The target was a putative amidophosphoribosyltransferase from Lewinellaceae.

Target sequence: MEVKIACPKCDWEPDGHKHWICDNCSTVFDTFETTGICPSCKKQFKDTECISCTKLSPHLDWYRNLDDWLMEQLAKIRERILADTE

Starting nanobody: EVQLLESGGGEVQPGGSLRLSCAASGFPGVFYNASWYRQAPGKQREWVSYINSGGGTTYAESVKGRFTISRDNAKNTLYLQMSSLRAEDTAVYYCAKLLHEGGSMILLGGRAVWGQGTLVTVKP

Computed backbone of the complex, before any changes:
Amino acid sequence: MEVKIACPKCDWEPDGHKHWICDNCSTVFDTFETTGICPSCKKQFKDTECISCTKLSPHLDWYRNLDDWLMEQLAKIRERILADTE
Amino acid sequence: EVQLLESGGGEVQPGGSLRLSCAASGFPGVFYNASWYRQAPGKQREWVSYINSGGGTTYAESVKGRFTISRDNAKNTLYLQMSSLRAEDTAVYYCAKLLHEGGSMILLGGRAVWGQGTLVTVKP
């Protein structure tokens, strides 16, 4: 299962381009490359505007299947650890 | 309500200079998060420059080293000083007061209060 990134309100998918600017230090960046963190000043942003519908959504809401993906990763780690019966 | 009015556009020869002004009516600090945009005939509007509340500035690659954004809080006015103008700089220039809620990042070309625009023509 893969994490899908899409606008929670209109399903627009980020295209890998830098569409966002930090209001603290004016750095232009792709907020989905940095999980909502300005790469220069390290400010964490809580919400992200969508380029398609211009609506503001919590940044975490953009990450679809995140909980299921995390559970899958933890299961793989547990399997590797428990497989050391040899 | 905030209203924005651009001025200072006109015709200029290549290599020339112009200073655009954007006057705001309303509250002090209107231009704490402000940008200039431009739109050439038949093209999409493009971002030109941004100034943040602390005075930090950023420019599109196509204008770096040639354009300077600034503001005068006492006059509630935003400026764009343009130099070394080229034919491809011909466009209607818009100032914008960027709208954002605290704790959110600002979208380039996103939600804003816009001026009416001022035409800059760089003759061939």
């Amino acid at each position: 299962m893969e994490v899908k990134i899409a606008c929670p309100k209109c399903d627009w998918e980020p295209d890998g381009h830098k569409h966002w600017i930090c209001d603290n230090c004016s750095t232009v960046f792709d907020t989905f490359e940095t999980t909502g963190i300005c790469p220069s000043c390290k400010k964490q942003f809580k919400d992200t505007e969508c380029i398609s519908c211009t609506k503001l959504s919590p940044h975490l809401d953009w990450y679809r299947n995140l909980d299921d993906w995390l559970m899958e990763q933890l299961a793989k780690i547990r399997e590797r650890i428990l497989a050391d019966t040899e | 309500e905030v209203q924005l009015l651009e001025s200072g556009g006109g015709e200029v020869q290549p290599g020339g200079s112009l200073r655009l002004s954007c006057a705001a009516s309303g509250f002090p600090g209107v231009f704490y998060n402000a940008s200039w945009y431009r739109q050439a005939p038949g093209k999409q509007r493009e971002w030109v420059s941004y100034i943040n509340s602390g005075g930090g500035t950023t420019y599109a690659e196509s204008v770096k080293g040639r354009f300077t954004i600034s503001r005068d809080n006492a006059k509630n006015t935003l400026y764009l000083q343009m130099s070394s103008l080229r034919a491809e700089d011909t466009a209607v220039y818009y100032c914008a007061k960027l709208l954002h809620e605290g704790g959110s990042m600002i979208l380039l070309g996103g939600r804003a209060v816009w001026g009416q625009g001022t035409l800059v023509t760089v003759k061939p």

All the structures and outcomes here came from computation, and none was measured by experiment.

## Candidate 1: I106S

We began in the nanobody's CDR3 loop, where I106S traded a branched hydrophobic side chain for a small polar one. The starting design had no reliable placement on the target, so we couldn't say what I106 touched.

As a variant of the starting design, I106S was a weaker predicted binder. Its placement was uncertain too, leaving no contacts to explain why. The start remained the running best.

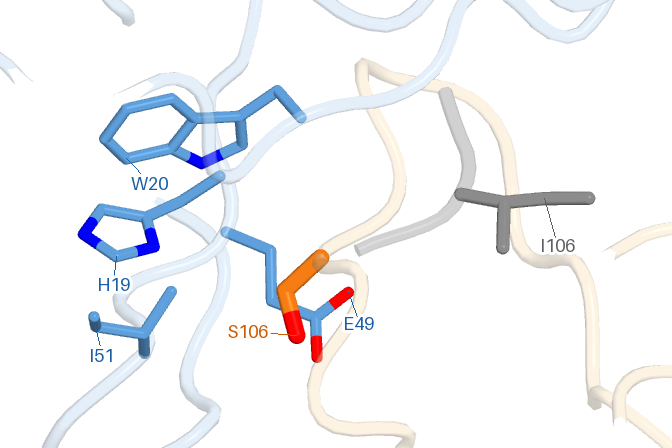
I106S near target H19, W20, E49 and I51 (blue), with the old side chain gray, the new one orange and the old binder laid onto the new pose. Here and below, any dashes link polar atoms that lie close in one sampled model; the text goes by what most predictions agree on, which may be fewer bonds.

## Candidate 2: Y50F, T57N, L107F

In CDR2, Y50F removed a hydroxyl and T57N introduced an amide, while L107F put an aromatic ring into CDR3. None of the old residues had known partners.

Now, when it came to this trio, predicted binding got worse. Without a trustworthy complex, we couldn't pin that on any one mutation.

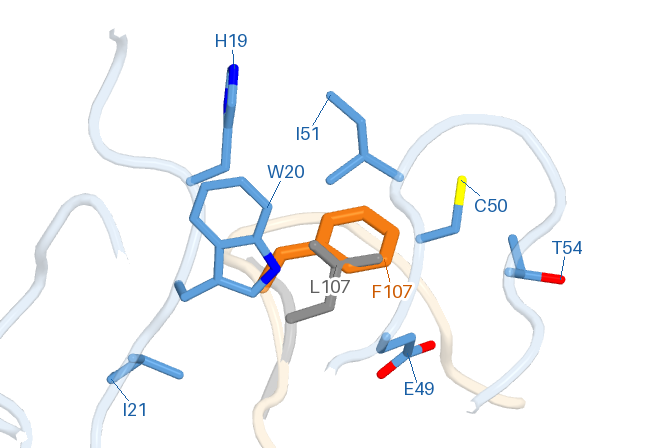
L107F among target H19, W20, I21, E49 and I51.

## Candidate 3: M105L

M105L replaced a flexible CDR3 methionine, its contacts unknown, with the shorter, branched leucine.

The computed verdict was probably a worse binder. The nanobody still found no definite position, so the cause stayed open.

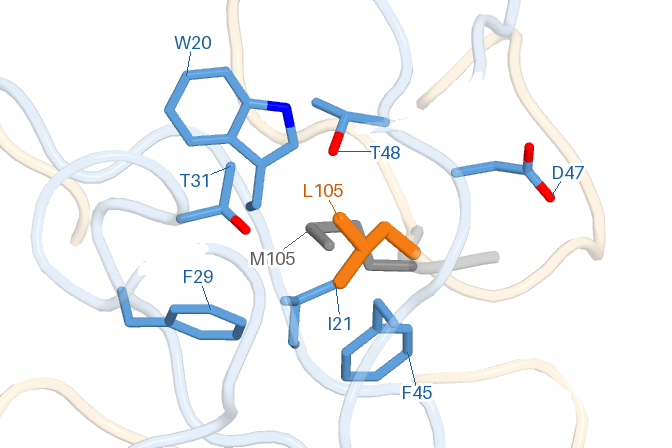
M105L beside target W20, F29, T31 and F45.

## Candidate 4: N52Y, T57S, R111N

Here CDR2 gained a ring through N52Y and lost a methyl through T57S, and R111N took a positive charge out of CDR3. Again, we had no dependable contacts for the originals.

What these mutations did, basically, was reduce predicted binding. The model was too uncertain to offer a structural reason.

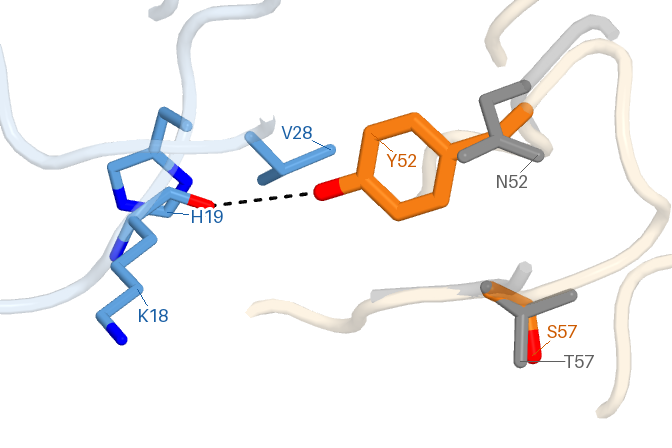
N52Y and T57S near target K18, H19 and V28, with the old binder laid onto the new pose.

## Candidate 5: N52Q, I106L, L108G

N52Q lengthened an amide in CDR2. In CDR3, I106L moved a branch point and L108G removed a side chain altogether. What the old residues touched was unknown.

As a variant of the running best, this was expected to be a weaker binder. No clear binding arrangement emerged to explain it, and we stayed with the starting sequence.

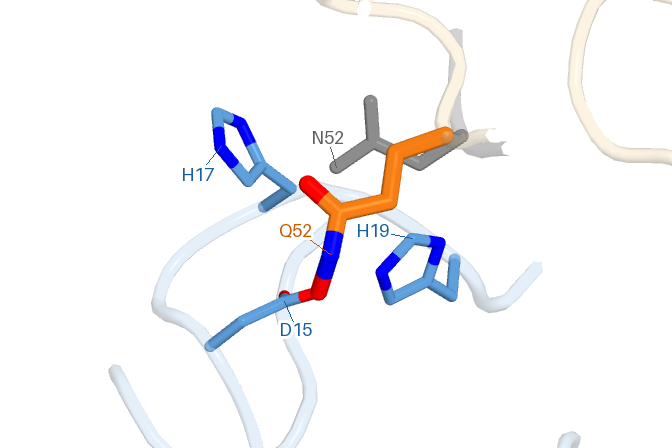
N52Q near target D15, H17 and H19, with the old binder laid onto the new pose.

## Candidate 6: G56S

G56S put a small hydroxyl-bearing side chain on a CDR2 glycine that had no established contacts.

When it came to G56S, predicted binding got better, and the nanobody now had a well-defined position. Its S56 hydrogen-bonded to the backbone of target C25, and to target S26 through both side chain and backbone. Serine plausibly anchored CDR2 at this polar patch, supplying a hydroxyl that glycine lacked and making the loop less floppy. G56S was carried forward.

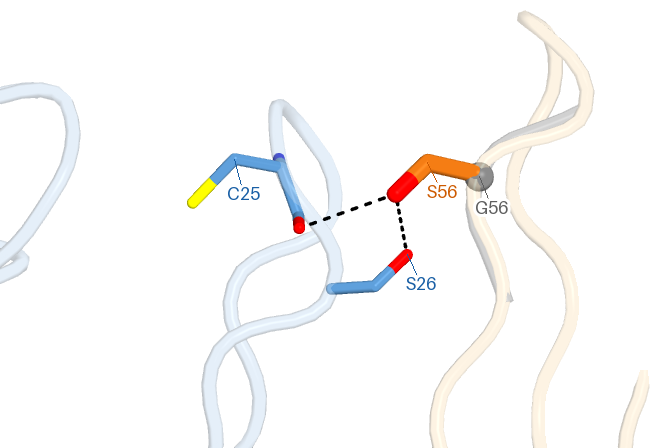
G56S beside target C25 and S26.

## Candidate 7: M105L

M105L came up again, now with S56 present. In the running best, M105 lay against target I21 and D23 and shared a backbone hydrogen bond with that I21.

The prediction read as probably a worse binder, and the defined placement disappeared. Leucine could make the same backbone bond, so its branched shape may have fitted this arrangement of the loop less well. The mutation was dropped.

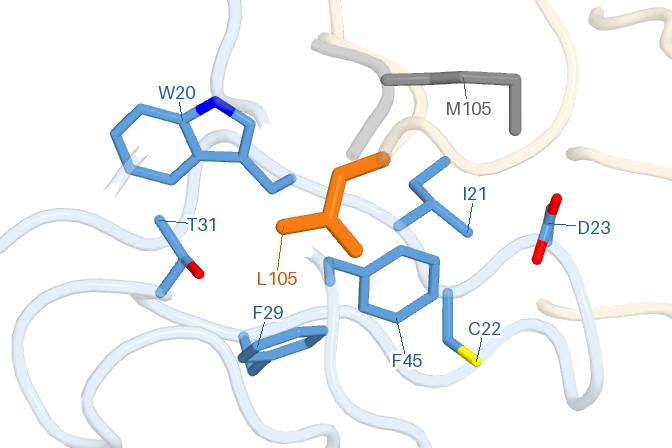
M105L among target W20, I21, D23, F29 and F45.

## Candidate 8: G110E

G110E put a long, negatively charged side chain into CDR3, where the glycine had only grazed target E49 and T54.

What G110E did was sharply reduce modelled binding, leaving no credible placement. A glutamate might have been repelled by target E49, or the loop might have needed glycine's small size and backbone freedom. We kept G110.

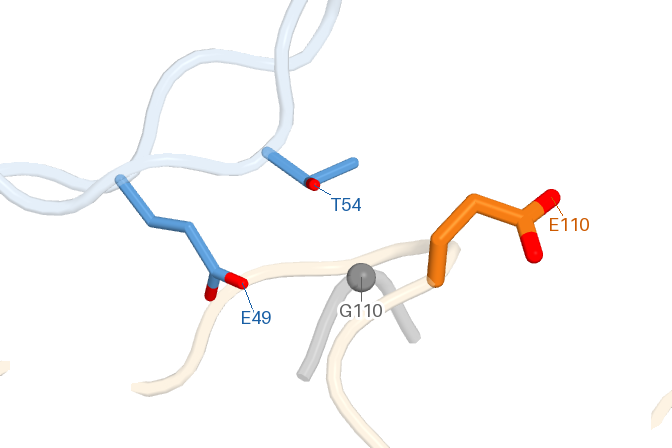
G110E near target E49 and T54, with the variant laid onto the earlier design's pose.

## Candidate 9: S104G, M105L, G109N

S104G, M105L and G109N all fell in CDR3. S104 had rested against target W20 and F45, with a backbone bond to target D47. M105 had contacted target I21 and D23, and G109 had no consistent partner.

As a variant of the running best, this combination was a stronger predicted binder, and all three mutations were carried forward.

The binding arrangement shifted. G104 now paired its backbone with target D23, and L105 settled among target W20, F29, T31 and F45, a largely aromatic patch well suited to leucine. The binder's I106 left target W20, E49 and I51 for packing and a backbone bond with target I21, while L107 picked up target W20. N109 made no lasting contact.

Remember that M105L alone had lost twice. Perhaps the neighbouring glycine let the loop rearrange to seat the leucine, but no candidate isolated that effect, so the credit belonged to the set.

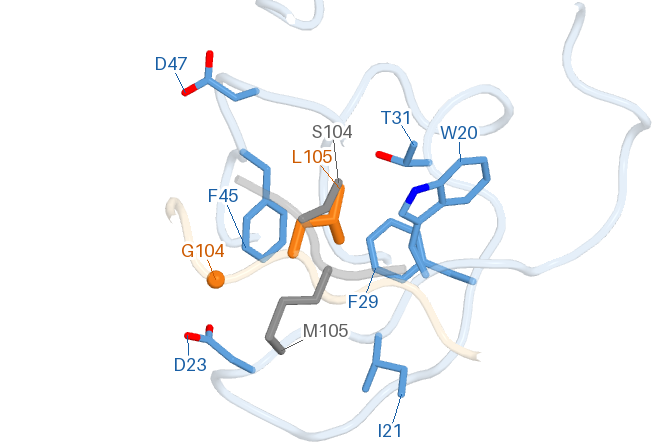
M105L and S104G with target W20, D23, F29, T31, F45 and D47.

## Candidate 10: G103D

G103D introduced an aspartate at a CDR3 position that had just brushed target K43 and F45.

Now, with G103D, computed binding got better, and the mutation joined the running best. D103 leaned against target F45 and K46, hydrogen-bonded to the backbone of that K46, and used its own backbone to bond with target K43. Those bonds, and an acid's attraction to nearby lysines, probably outweighed the like charge of target D47 close by.

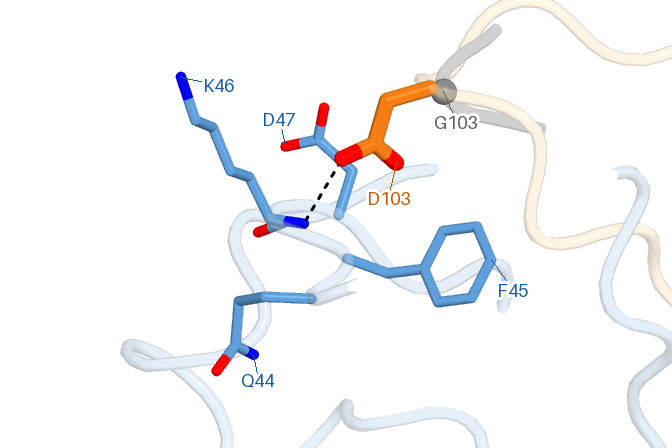
G103D beside target Q44, F45, K46 and D47.

## Candidate 11: I106G

I106G stripped the side chain from the CDR3 residue whose backbone was hydrogen-bonded to that of target I21.

The computed verdict was probably a far worse binder, with no dependable placement. Why should a side chain matter to a backbone bond? Isoleucine's branching tends to favor an extended backbone, so glycine may have loosened the pairing as well as removing hydrophobic surface. I106 stayed.

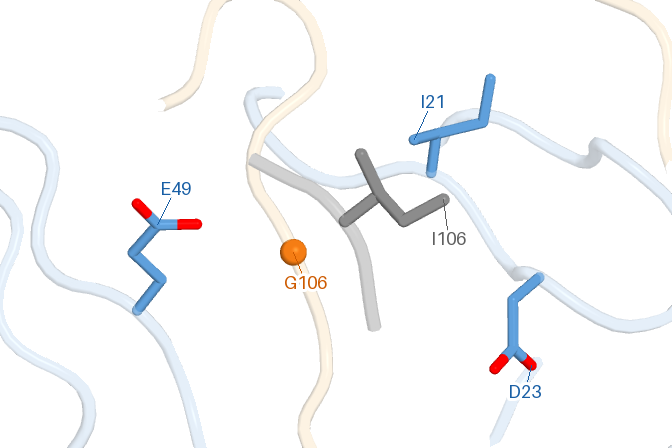
I106G near target I21, D23 and E49.

## Candidate 12: I106S

I106S returned, this time replacing an isoleucine with a defined backbone bond to target I21.

What it did, basically, was cut predicted binding by a large margin. S106 touched and hydrogen-bonded to target E49, but the nanobody shifted. Binder L105 and L107 formed backbone bonds with target I21 and H19, respectively. Meanwhile L105 lost target W20, and the backbone bonds from binder D103 and G104 to target K43 and D23 disappeared. As with glycine, the likely lesson was that isoleucine held the loop in register. The running best stood.

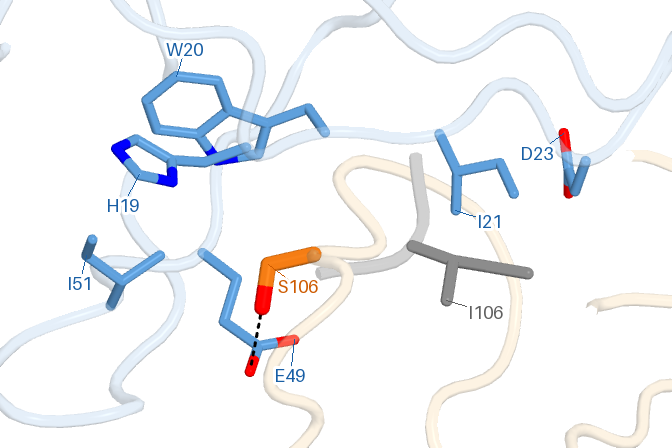
I106S among target H19, W20, I21, D23 and E49.

## Candidate 13: G104F

G104F placed a bulky ring on the CDR3 glycine whose backbone paired with target D23.

As a variant of the running best, G104F was predicted to be a much weaker binder, and it was set aside. F104 kept the backbone bond and added packing against target D23. But binder D103 lost its bond to target K43, and binder L108 came away from target V28. A ring beside an acid probably gained little, and making room for it seemed to disturb the loop.

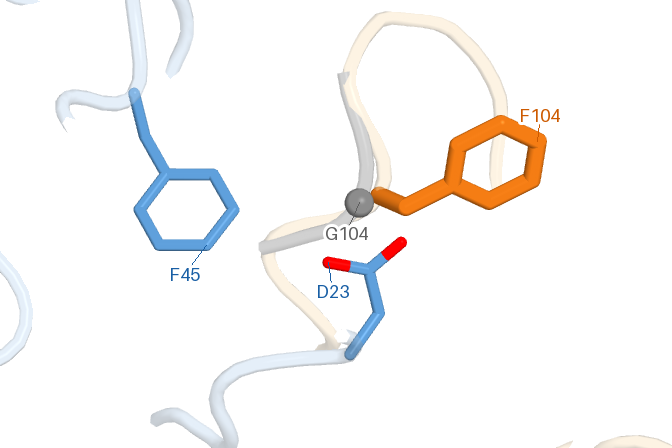
G104F with target D23 and F45.

## Candidate 14: L107A

L107A trimmed a CDR3 leucine that had been in contact with target H19, W20, E49 and I51.

When it came to L107A, modelled binding got better, and the mutation was kept. A107 sat against target E49 and bonded to it through the backbone. Elsewhere, binder T58 reached target I21, and binder H100 gained contact with target E49 and a hydrogen bond to the backbone of target T54. D103 gave up its bonds to target K43 and K46 and its packing with target F45. The smaller residue may have let the nanobody settle toward target E49, a trade apparently worth those losses.

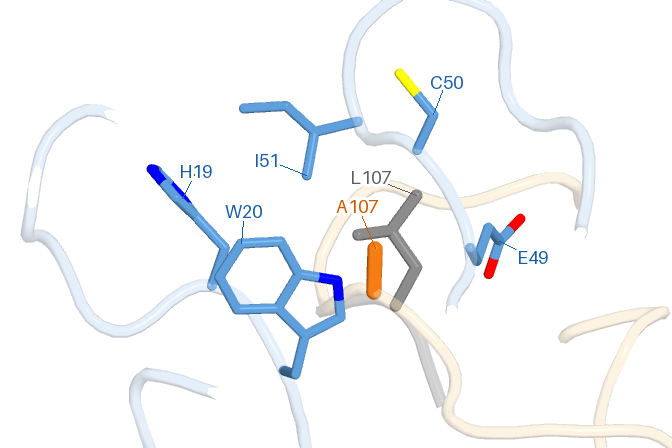
L107A among target H19, W20, E49 and I51.

## Candidate 15: G102I, L105R, G110N

In CDR3, G102I and G110N added side chains to glycines, and L105R introduced a positive charge. G102 had lightly touched target D23, and G110 target E49 and T54. L105 had nestled among target W20, F29, T31 and F45, with backbone bonds to target D47 and E49.

The prediction came back as probably a much worse binder, with no reliable placement. Putting arginine into a largely hydrophobic patch was a plausible cause, though losing either glycine could also have contributed. None of these mutations was retained.

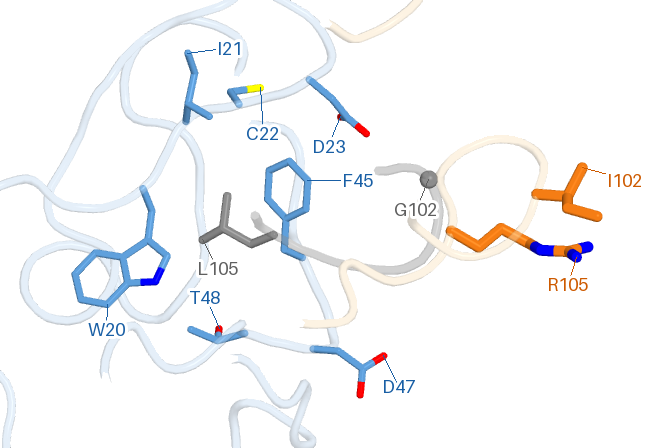
L105R and G102I near target W20, D23, F45 and D47, with the variant laid onto the earlier design's pose.

## Candidate 16: T58A, G102P, A107V

T58A shortened a CDR2 residue lying against target I21 and S26. In CDR3, G102P stiffened a position that skimmed target D23, and A107V enlarged the residue bonded to target E49.

What this set did was greatly reduce expected binding. A58 kept only target S26, and P102 had no stable contact. V107 touched target E49 and I51 but lacked the backbone bond. Binder H100 lost target E49, T54 and L56, and binder E101 came near the like charge of target E49, although D103 regained target K43 and F45. This resembled a partial reversal of L107A, but the three effects couldn't be separated.

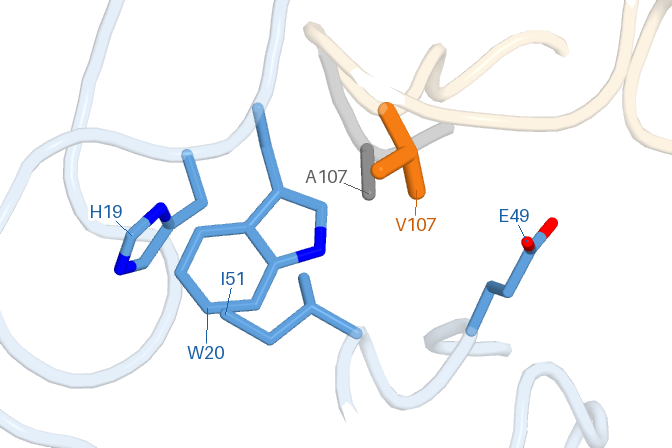
A107V beside target H19, W20, E49 and I51.

## What this target wanted

The overall best was candidate 14, carrying G56S, G103D, S104G, M105L, L107A and G109N. It was predicted to bind far better than the start, with a confidently modelled interface.

Final sequence: EVQLLESGGGEVQPGGSLRLSCAASGFPGVFYNASWYRQAPGKQREWVSYINSGGSTTYAESVKGRFTISRDNAKNTLYLQMSSLRAEDTAVYYCAKLLHEGDGLIALNGRAVWGQGTLVTVKP

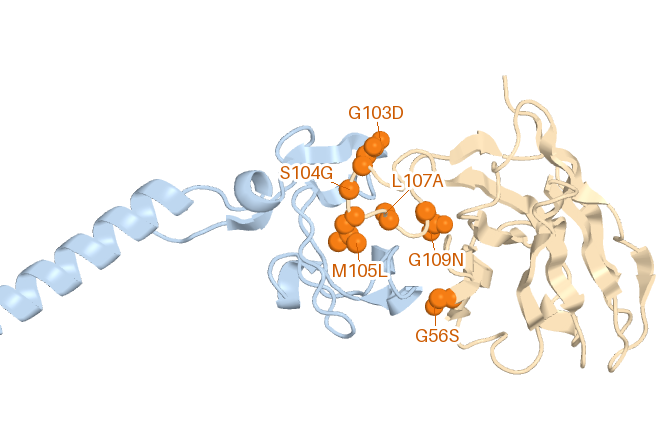
The whole final complex, with the target pale blue, the binder pale orange and side chains that differ from the start as orange spheres.

The predictions favored a CDR3 held by backbone hydrogen bonds, from binder positions 105 to 108 and R111 to target H19, I21, D47 and E49. They favored leucine at 105 in the target's W20, F29, T31 and F45 patch, though only in the company of G104 and N109. They preferred isoleucine at 106 against target I21, and a small alanine at 107. Binder L108 and H100 extended the interface, but neither was tested alone.

In CDR2, the predictions favored serine at 56, bonding to target C25 and S26. Binder Y50, N52, T58 and framework W47 added contacts along the target from I21 to V28. Back in CDR3, aspartate at 103 helped when introduced, although its hydrogen bonds didn't persist.

The clearest things to avoid were a bulky ring at 104, glycine or serine at 106, and glutamate at 110. Arginine at 105 and valine at 107 looked unfavorable too, but were tried only alongside other mutations.